# Editing a nanobody against a bacterial DUF952 domain-containing protein

The target was a bacterial DUF952 domain-containing protein: MLIFKIFLPDQWKVFTKDGRTRGAPVDISDGYIHFSKASQLMETMSKHFSDYEDLVLAACKTEKFSTDLKWEPSRRGQDFPHLYRELLIADIEWHTNIKKKNGHYSLPEGINEII

The starting nanobody, numbered sequentially along its chain, was: AVQLQASGGGFVQPGGSLRLSCAASGFDFGFGALGWFRQAPGKEREFVSAIVWSSGRTYYADSVKGRFTISRDNSKNTVYLQMNSLRAEDTATYYCARIRGIDSESVRDLANVNVWGQGTQVTVSS

Backbone model:
Amino acid sequence: MLIFKIFLPDQWKVFTKDGRTRGAPVDISDGYIHFSKASQLMETMSKHFSDYEDLVLAACKTEKFSTDLKWEPSRRGQDFPHLYRELLIADIEWHTNIKKKNGHYSLPEGINEII
Amino acid sequence: AVQLQASGGGFVQPGGSLRLSCAASGFDFGFGALGWFRQAPGKEREFVSAIVWSSGRTYYADSVKGRFTISRDNSKNTVYLQMNSLRAEDTATYYCARIRGIDSESVRDLANVNVWGQGTQVTVSS
Repeated sequence: MLIFKIFLPDQWKVFTKDGRTRGAPVDISDGYIHFSKASQLMETMSKHFSDYEDLVLAACKTEKFSTDLKWEPSRRGQDFPHLYRELLIADIEWHTNIKKKNGHYSLPEGINEII
Repeated sequence: AVQLQASGGGFVQPGGSLRLSCAASGFDFGFGALGWFRQAPGKEREFVSAIVWSSGRTYYADSVKGRFTISRDNSKNTVYLQMNSLRAEDTATYYCARIRGIDSESVRDLANVNVWGQGTQVTVSS
């Protein structure tokens, strides 16, 4: 199963340089890295990322995280994937740039079809 | 671990055709893109083509557009590069690669390659 992390371009640049990250400031404050399922991405982008033109979407396999990944309730009681360790560059299956066009973000085709 | 096996190279005259194959093992369908890079003697590896596994989206270097076609067969975990209208400048060792990026810019970046196959030689000569 794939789960996703949204980065600001500057955060992605630092992450690739360091090879690791404790996440965004909110992740550090909360004590775990916030991820999303594919179905949660559009709402997350509209609620938390609406002021940005460019984002980096990174995909990870849940199998790489094992017991460090927990599914915990958040917005409207939905379970969200939370990572209780640093994220490593080796954990990234793939990444892509996402640009806002005409006030909208577009997700990669077939994002939900990878098993 | 992902392993890539490239095959199908050979000698061909200018204007001829070859088809390269890249068989992948030890991976699942979530791994991003598979592609081809090539290296001529005395040159650095350069991007040729890539296909995003999940979507089937394709990318090509400008030098090969209209002549080369990348395709995939999901049932065989295999990617193909059909090379038509071959030129002397296409002479190189061709490498299959797993790429951790799925957009145009990311698939072309050597830093995003995390698995290389062994090369297969393509020689275009009269």

All structures and binding effects here were predicted rather than measured, so experiments might show otherwise.

## CDR1 and CDR3 beside the target's strand

Trial 1 swapped in Gly30Met, and the binder ended up weaker in prediction than the starting design, which served as the reference. In CDR1, Gly30 had only grazed target Leu2, Glu93, Trp94 and Ile114. With methionine, no reliable bound structure emerged. A long side chain may have been hard to accommodate so close to the target.

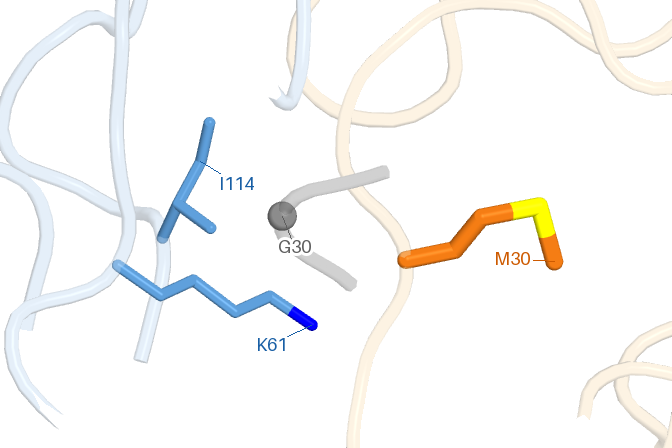
Gly30Met is overlaid on the earlier pose, with the old side chain gray, the new one orange, and target Lys61 and Ile114 blue. Throughout, dashed lines are the polar contacts of just the one model drawn; the description keeps to bonds found in a majority of the models.

For the Asn112His variant of trial 2, the predicted strength of binding shrank. Asn112, in CDR3, had lightly touched target His95. The variant could not be placed with confidence, leaving it unclear why the bulkier ring fared worse.

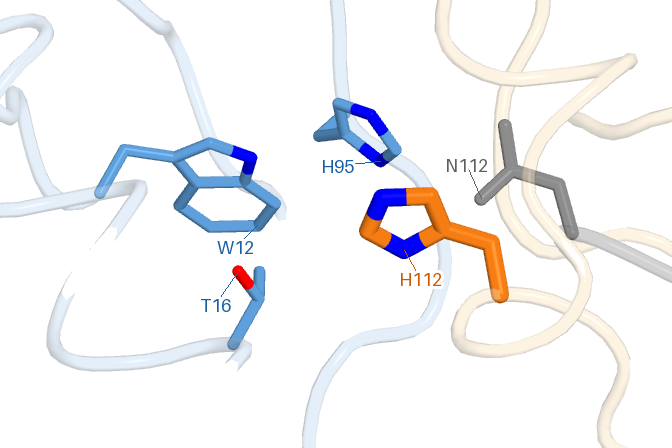
Asn112His is shown with target Trp12, Thr16 and His95.

In trial 3, computed affinity following Gly101Gln and Asn112His decreased relative to the reference. Binder Gly101 had brushed target Trp94 and His95, and the variant's position on the target was uncertain. Glutamine did not rescue the histidine edit, though its own effect could not be separated out.

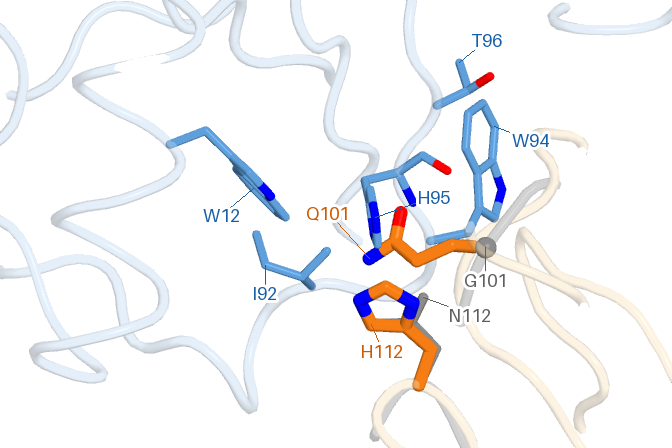
Gly101Gln and Asn112His are overlaid on the earlier pose beside target Trp12, Ile92, Trp94, His95 and Thr96.

## CDR2 and the target's C-terminal region

Of the two designs in trial 4, the reference and the Ser54Phe variant, the better predicted binder was the variant, by a wide margin. In CDR2, Ser54 had rested against target Ile114 alone. Phenylalanine kept that contact and also reached target Trp94, Gly110 and Ile111. Its ring probably buried a hydrophobic patch that a small, polar serine left largely uncovered.

Elsewhere, binder Phe29 settled against target Ile114, and binder Asn112 formed a hydrogen bond to target His95. Binder Arg100 lost its hydrogen bond to the backbone of target Ile89 and some of its bonding to His95. Ser54Phe was carried forward in the new reference.

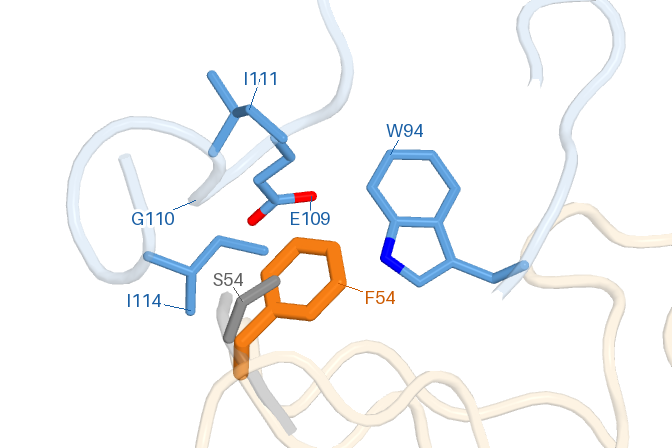
Ser54Phe is shown with target Trp94, Glu109, Gly110, Ile111 and Ile114.

When the binder carried Ser55Arg and Gly101Leu in trial 5, its expected affinity fell steeply. Binder Ser55 had skimmed target Glu109 and Gly110, while binder Gly101 lay just within reach of target His95. Arginine near a glutamate can form a salt bridge, but no dependable complex emerged to show one. Both edits added bulk, and either could have been responsible.

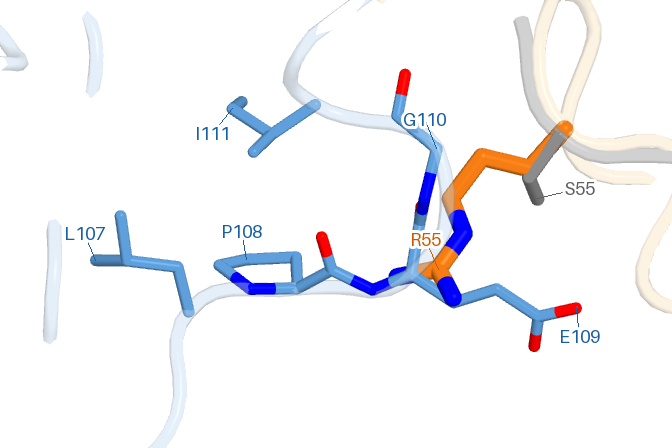
Ser55Arg is overlaid on the earlier pose beside target Leu107, Pro108, Glu109, Gly110 and Ile111.

## Around target Trp94 and His95

Trial 6 swapped in Asn112Leu, and the modelled binder ended up far weaker than the reference. Leucine lay against target His95 but could not make the hydrogen bond that asparagine had made to it. Binder Asp103 also lost its hydrogen bond and packing with target Asn97, although binder Arg100 regained its bond to the backbone of target Ile89. The new nonpolar contact apparently did not repay the polar ones lost.

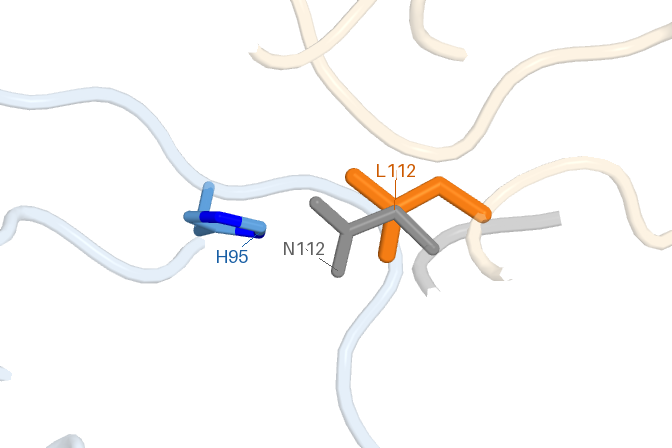
Asn112Leu is shown with target His95.

For the Ile102Thr variant of trial 7, the computed strength of binding shrank greatly. Binder Ile102 had nestled among target Trp94, Thr96 and Pro108, with its backbone hydrogen-bonded to that of target His95. The variant had no convincing bound arrangement. Threonine branches like isoleucine but is smaller and polar, which suggested that this site depended on hydrophobic packing.

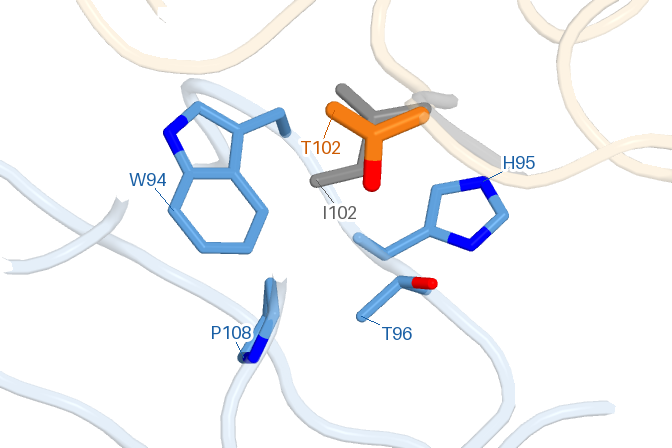
Ile102Thr is overlaid on the earlier pose beside target Trp94, His95, Thr96 and Pro108.

In trial 8, predicted affinity following Gly32Arg and Arg100Lys decreased sharply. Binder Gly32 had made glancing contact with target Trp94. Binder Arg100 had lain against target Ile89 and Ile92 while pairing backbones with target His95. The variant's placement was unreliable. Crowding at binder position 32 or poorer packing by lysine could each have contributed, but neither edit was tested alone.

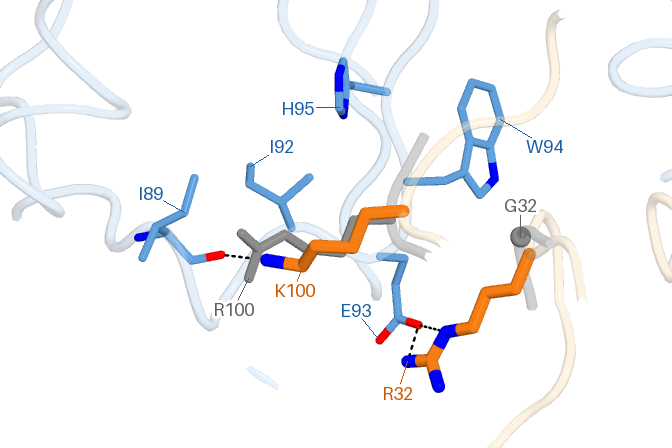
Gly32Arg and Arg100Lys are shown with target Ile89, Ile92, Glu93, Trp94 and His95.

## CDR1 near target Leu2 and Lys61

Between the reference and the variant carrying Phe29Ser and Gly30Ser in trial 9, the better predicted binder was the variant. Binder Ser29 only grazed target Ile114, where phenylalanine had packed. Binder Ser30 kept the backbone hydrogen bond that glycine had made to target Trp94 and added contact with target Leu2. A small side chain may have fitted where methionine had not, although the gain could not be assigned to either edit.

Binder Arg100 recovered its hydrogen bonds to target Ile89 and His95. Meanwhile, binder Asp103 lost packing and a hydrogen bond with target Asn97, and binder Asn112 lost its bond to target His95. Both serines joined Phe54 in the reference.

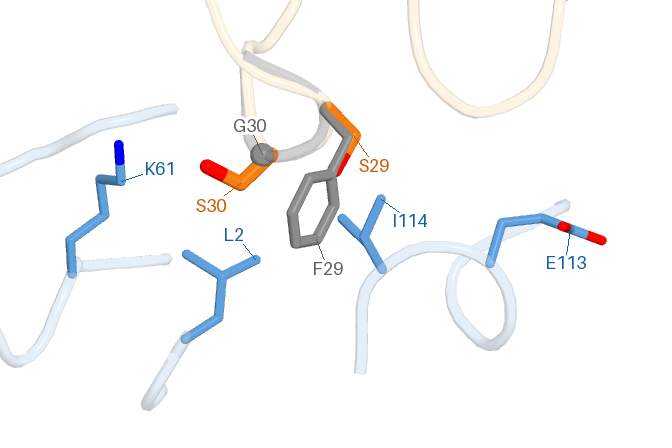
Phe29Ser and Gly30Ser are shown with target Leu2, Lys61, Glu113 and Ile114.

When the binder carried Phe31Arg in trial 10, its modelled affinity fell a long way. Phenylalanine had only brushed target Glu93 and Trp94. Arginine formed a salt bridge with Glu93, but also brought its positive charge close to target Lys61. That repulsion may have outweighed the attraction, which is why every charged neighbor deserves attention.

Binder Asp103 also traded a hydrogen bond to target Thr96 for one to target Asn97. A new hydrogen bond from binder Ser30 to target Lys61, and contact between binder Phe54 and target Pro108, did not compensate.

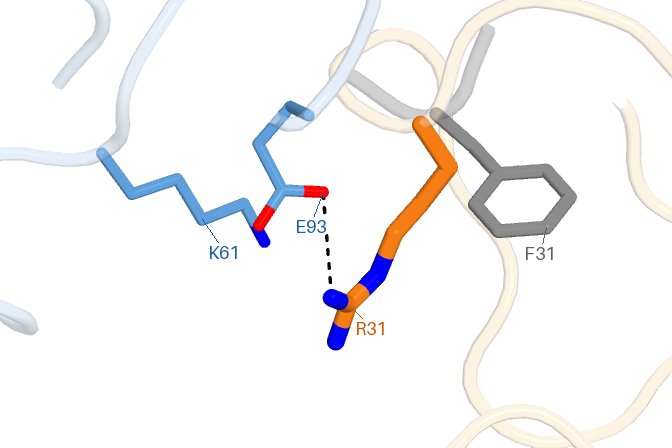
Phe31Arg is shown with target Lys61 and Glu93.

## Along CDR3 and CDR2

Trial 11 swapped in Ser104Glu, and the binder was predicted to bind much like the reference. Neither side chain touched the target steadily, which probably explained why the added charge mattered little. Binder Arg100 gained contact with target Ile92 and lost a hydrogen bond to target His95, while binder Asp103 gained contact with target Asn97. The edit was not kept.

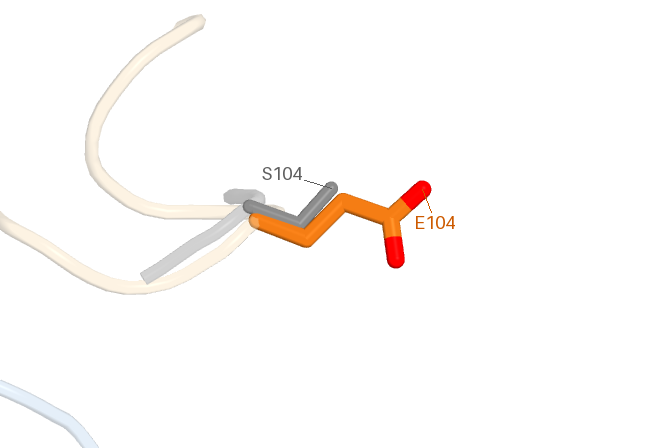
Ser104Glu is shown with no target residue close enough to draw.

For the Phe54Val variant of trial 12, the expected strength of binding shrank severely. Valine still met target Gly110 and Ile114 but no longer reached target Trp94 or Ile111. Hydrophobic character alone therefore seemed insufficient, and the side chain apparently also needed the size to span the patch.

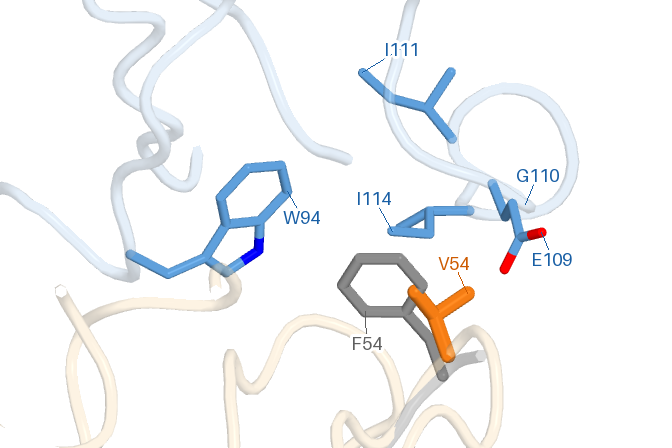
Phe54Val is shown with target Trp94, Glu109, Gly110, Ile111 and Ile114.

In trial 13, computed affinity following Asp103Ile decreased greatly. Binder Asp103 had leaned on target Thr96 and made hydrogen bonds to it and to the backbone of target Asn97. No trustworthy complex was obtained with isoleucine. Its side chain cannot form hydrogen bonds, a likely handicap against this polar stretch of the strand.

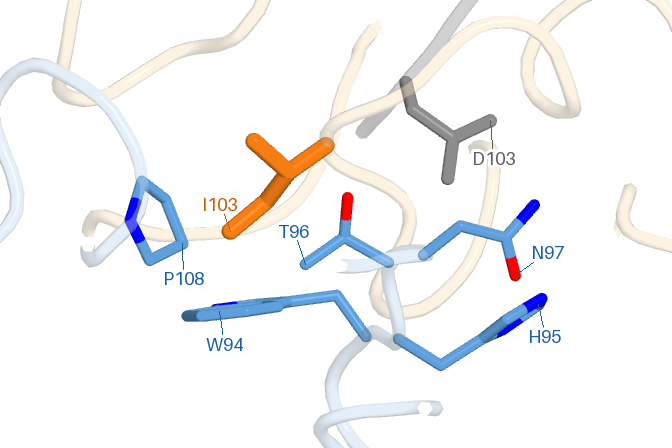
Asp103Ile is overlaid on the earlier pose beside target Trp94, His95, Thr96, Asn97 and Pro108.

Of the reference and the Ser55Tyr variant in trial 14, the better predicted binder was the reference, by far. Tyrosine lay against target Glu109, as serine had. Binder Phe54, however, lost contact with target Gly110, and binder Arg100 lost a hydrogen bond to target His95, while binder Asp103 gained packing and a hydrogen bond with target Asn97. The large ring may have disturbed its neighbor Phe54, but these shifts did not fully explain so large a loss.

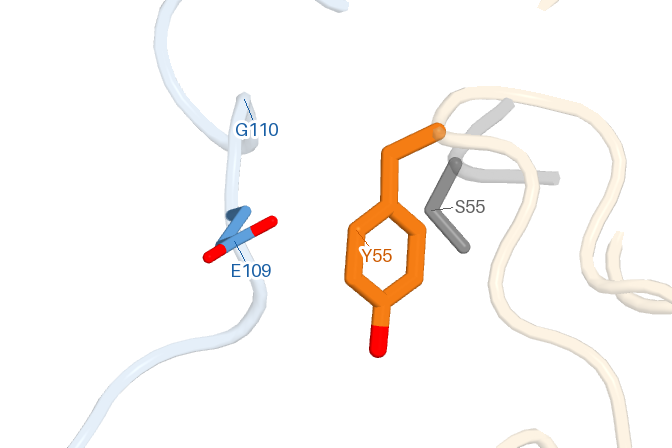
Ser55Tyr is shown with target Glu109 and Gly110.

When the binder carried Ile102Lys in trial 15, its predicted affinity fell sharply. Isoleucine had still been tucked against target Trp94, Thr96 and Pro108, whereas the lysine variant found no well-defined position. Burying a charge is costly, and together with the threonine result this pointed to a need for a nonpolar side chain.

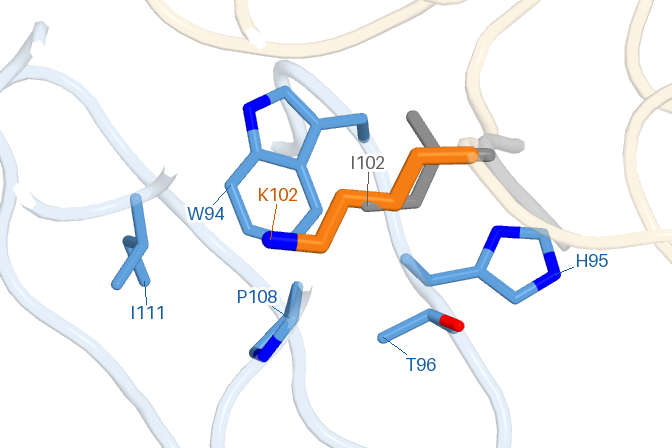
Ile102Lys is overlaid on the earlier pose beside target Trp94, His95, Thr96, Pro108 and Ile111.

Trial 16 swapped in Val107Ala, and the modelled binder ended up stronger than the reference. Neither residue made lasting contact with the target. Binder Arg100 now packed against target Ile89, Ile92 and His95 in place of hydrogen bonds to Ile89 and His95, though its backbone pairing persisted. Binder Ile102 lost contact with target Pro108.

The contacts offered no direct explanation, but the smaller side chain may have let CDR3 settle differently. Val107Ala was carried into the reference.

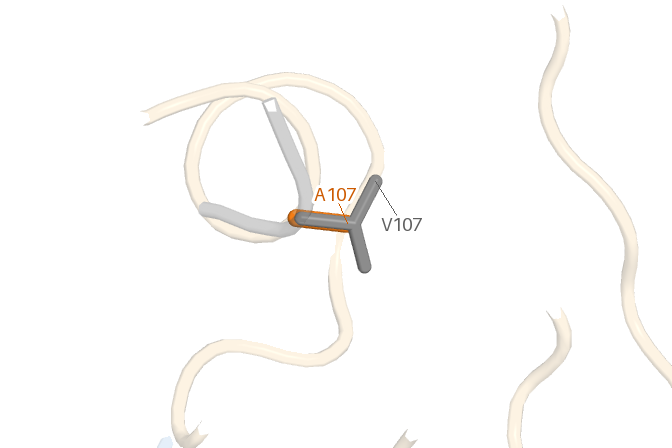
Val107Ala is shown with no target residue near enough to draw.

For the variant carrying Phe54Ser and Ala107Val in trial 17, the computed strength of binding shrank drastically. Binder Phe54 had covered target Trp94, Gly110, Ile111 and Ile114, whereas binder Ala107 had no steady partner on the target. With both returned to their starting residues, the complex could not be modelled confidently. The loss agreed with the earlier gains at these positions, though this trial could not apportion it.

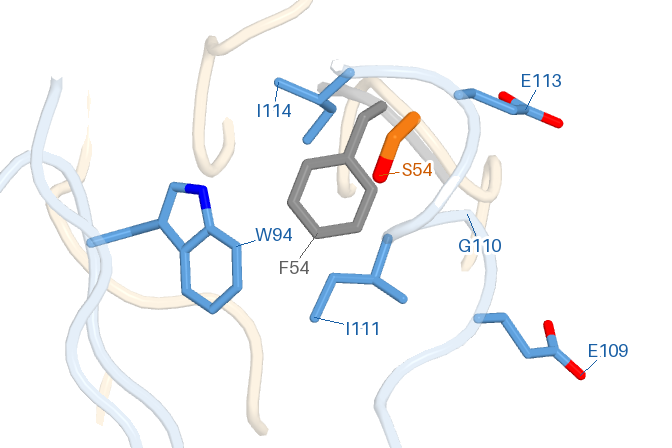
Phe54Ser is shown with target Trp94, Glu109, Gly110, Ile111, Glu113 and Ile114.

## The whole interface

The best design carried Phe29Ser, Gly30Ser, Ser54Phe and Val107Ala. It was predicted to bind far better than the starting nanobody, and its interface was modelled with confidence.

Its sequence was: AVQLQASGGGFVQPGGSLRLSCAASGFDSSFGALGWFRQAPGKEREFVSAIVWFSGRTYYADSVKGRFTISRDNSKNTVYLQMNSLRAEDTATYYCARIRGIDSESARDLANVNVWGQGTQVTVSS

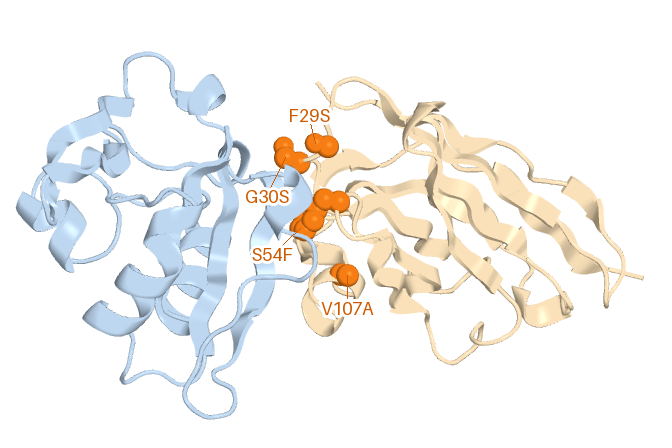
The final complex is shown with the target pale blue, the binder pale orange, and side chains that differ from the start as orange spheres.

The predictions favored a binder that gripped the target's strand from Glu93 to Asn97 and covered the hydrophobic patch beside it. At binder position 54, they favored a large aromatic side chain spanning target Trp94, Gly110, Ile111 and Ile114. Along the strand, they favored nonpolar isoleucine at binder position 102, against target Trp94 and Thr96, and hydrogen-bonding aspartate at position 103, beside target Thr96 and Asn97. The backbones of binder Arg100 and Ile102 paired with that of target His95.

Salt bridges joined binder Asp28 to target Lys61 and binder Arg98 to target Glu93, and binder Ser106 hydrogen-bonded to target Asn97, although no trial tested these positions. Around this core, the predictions favored small binder residues: serines at 29 and 30, taken together, and alanine at 107.

They disfavored a smaller side chain at binder position 54, a polar or charged one at 102 and a hydrophobic one at 103. They also weighed against bulky residues at binder positions 30 and 55, histidine or leucine at 112, and a positive charge at 31 next to target Lys61.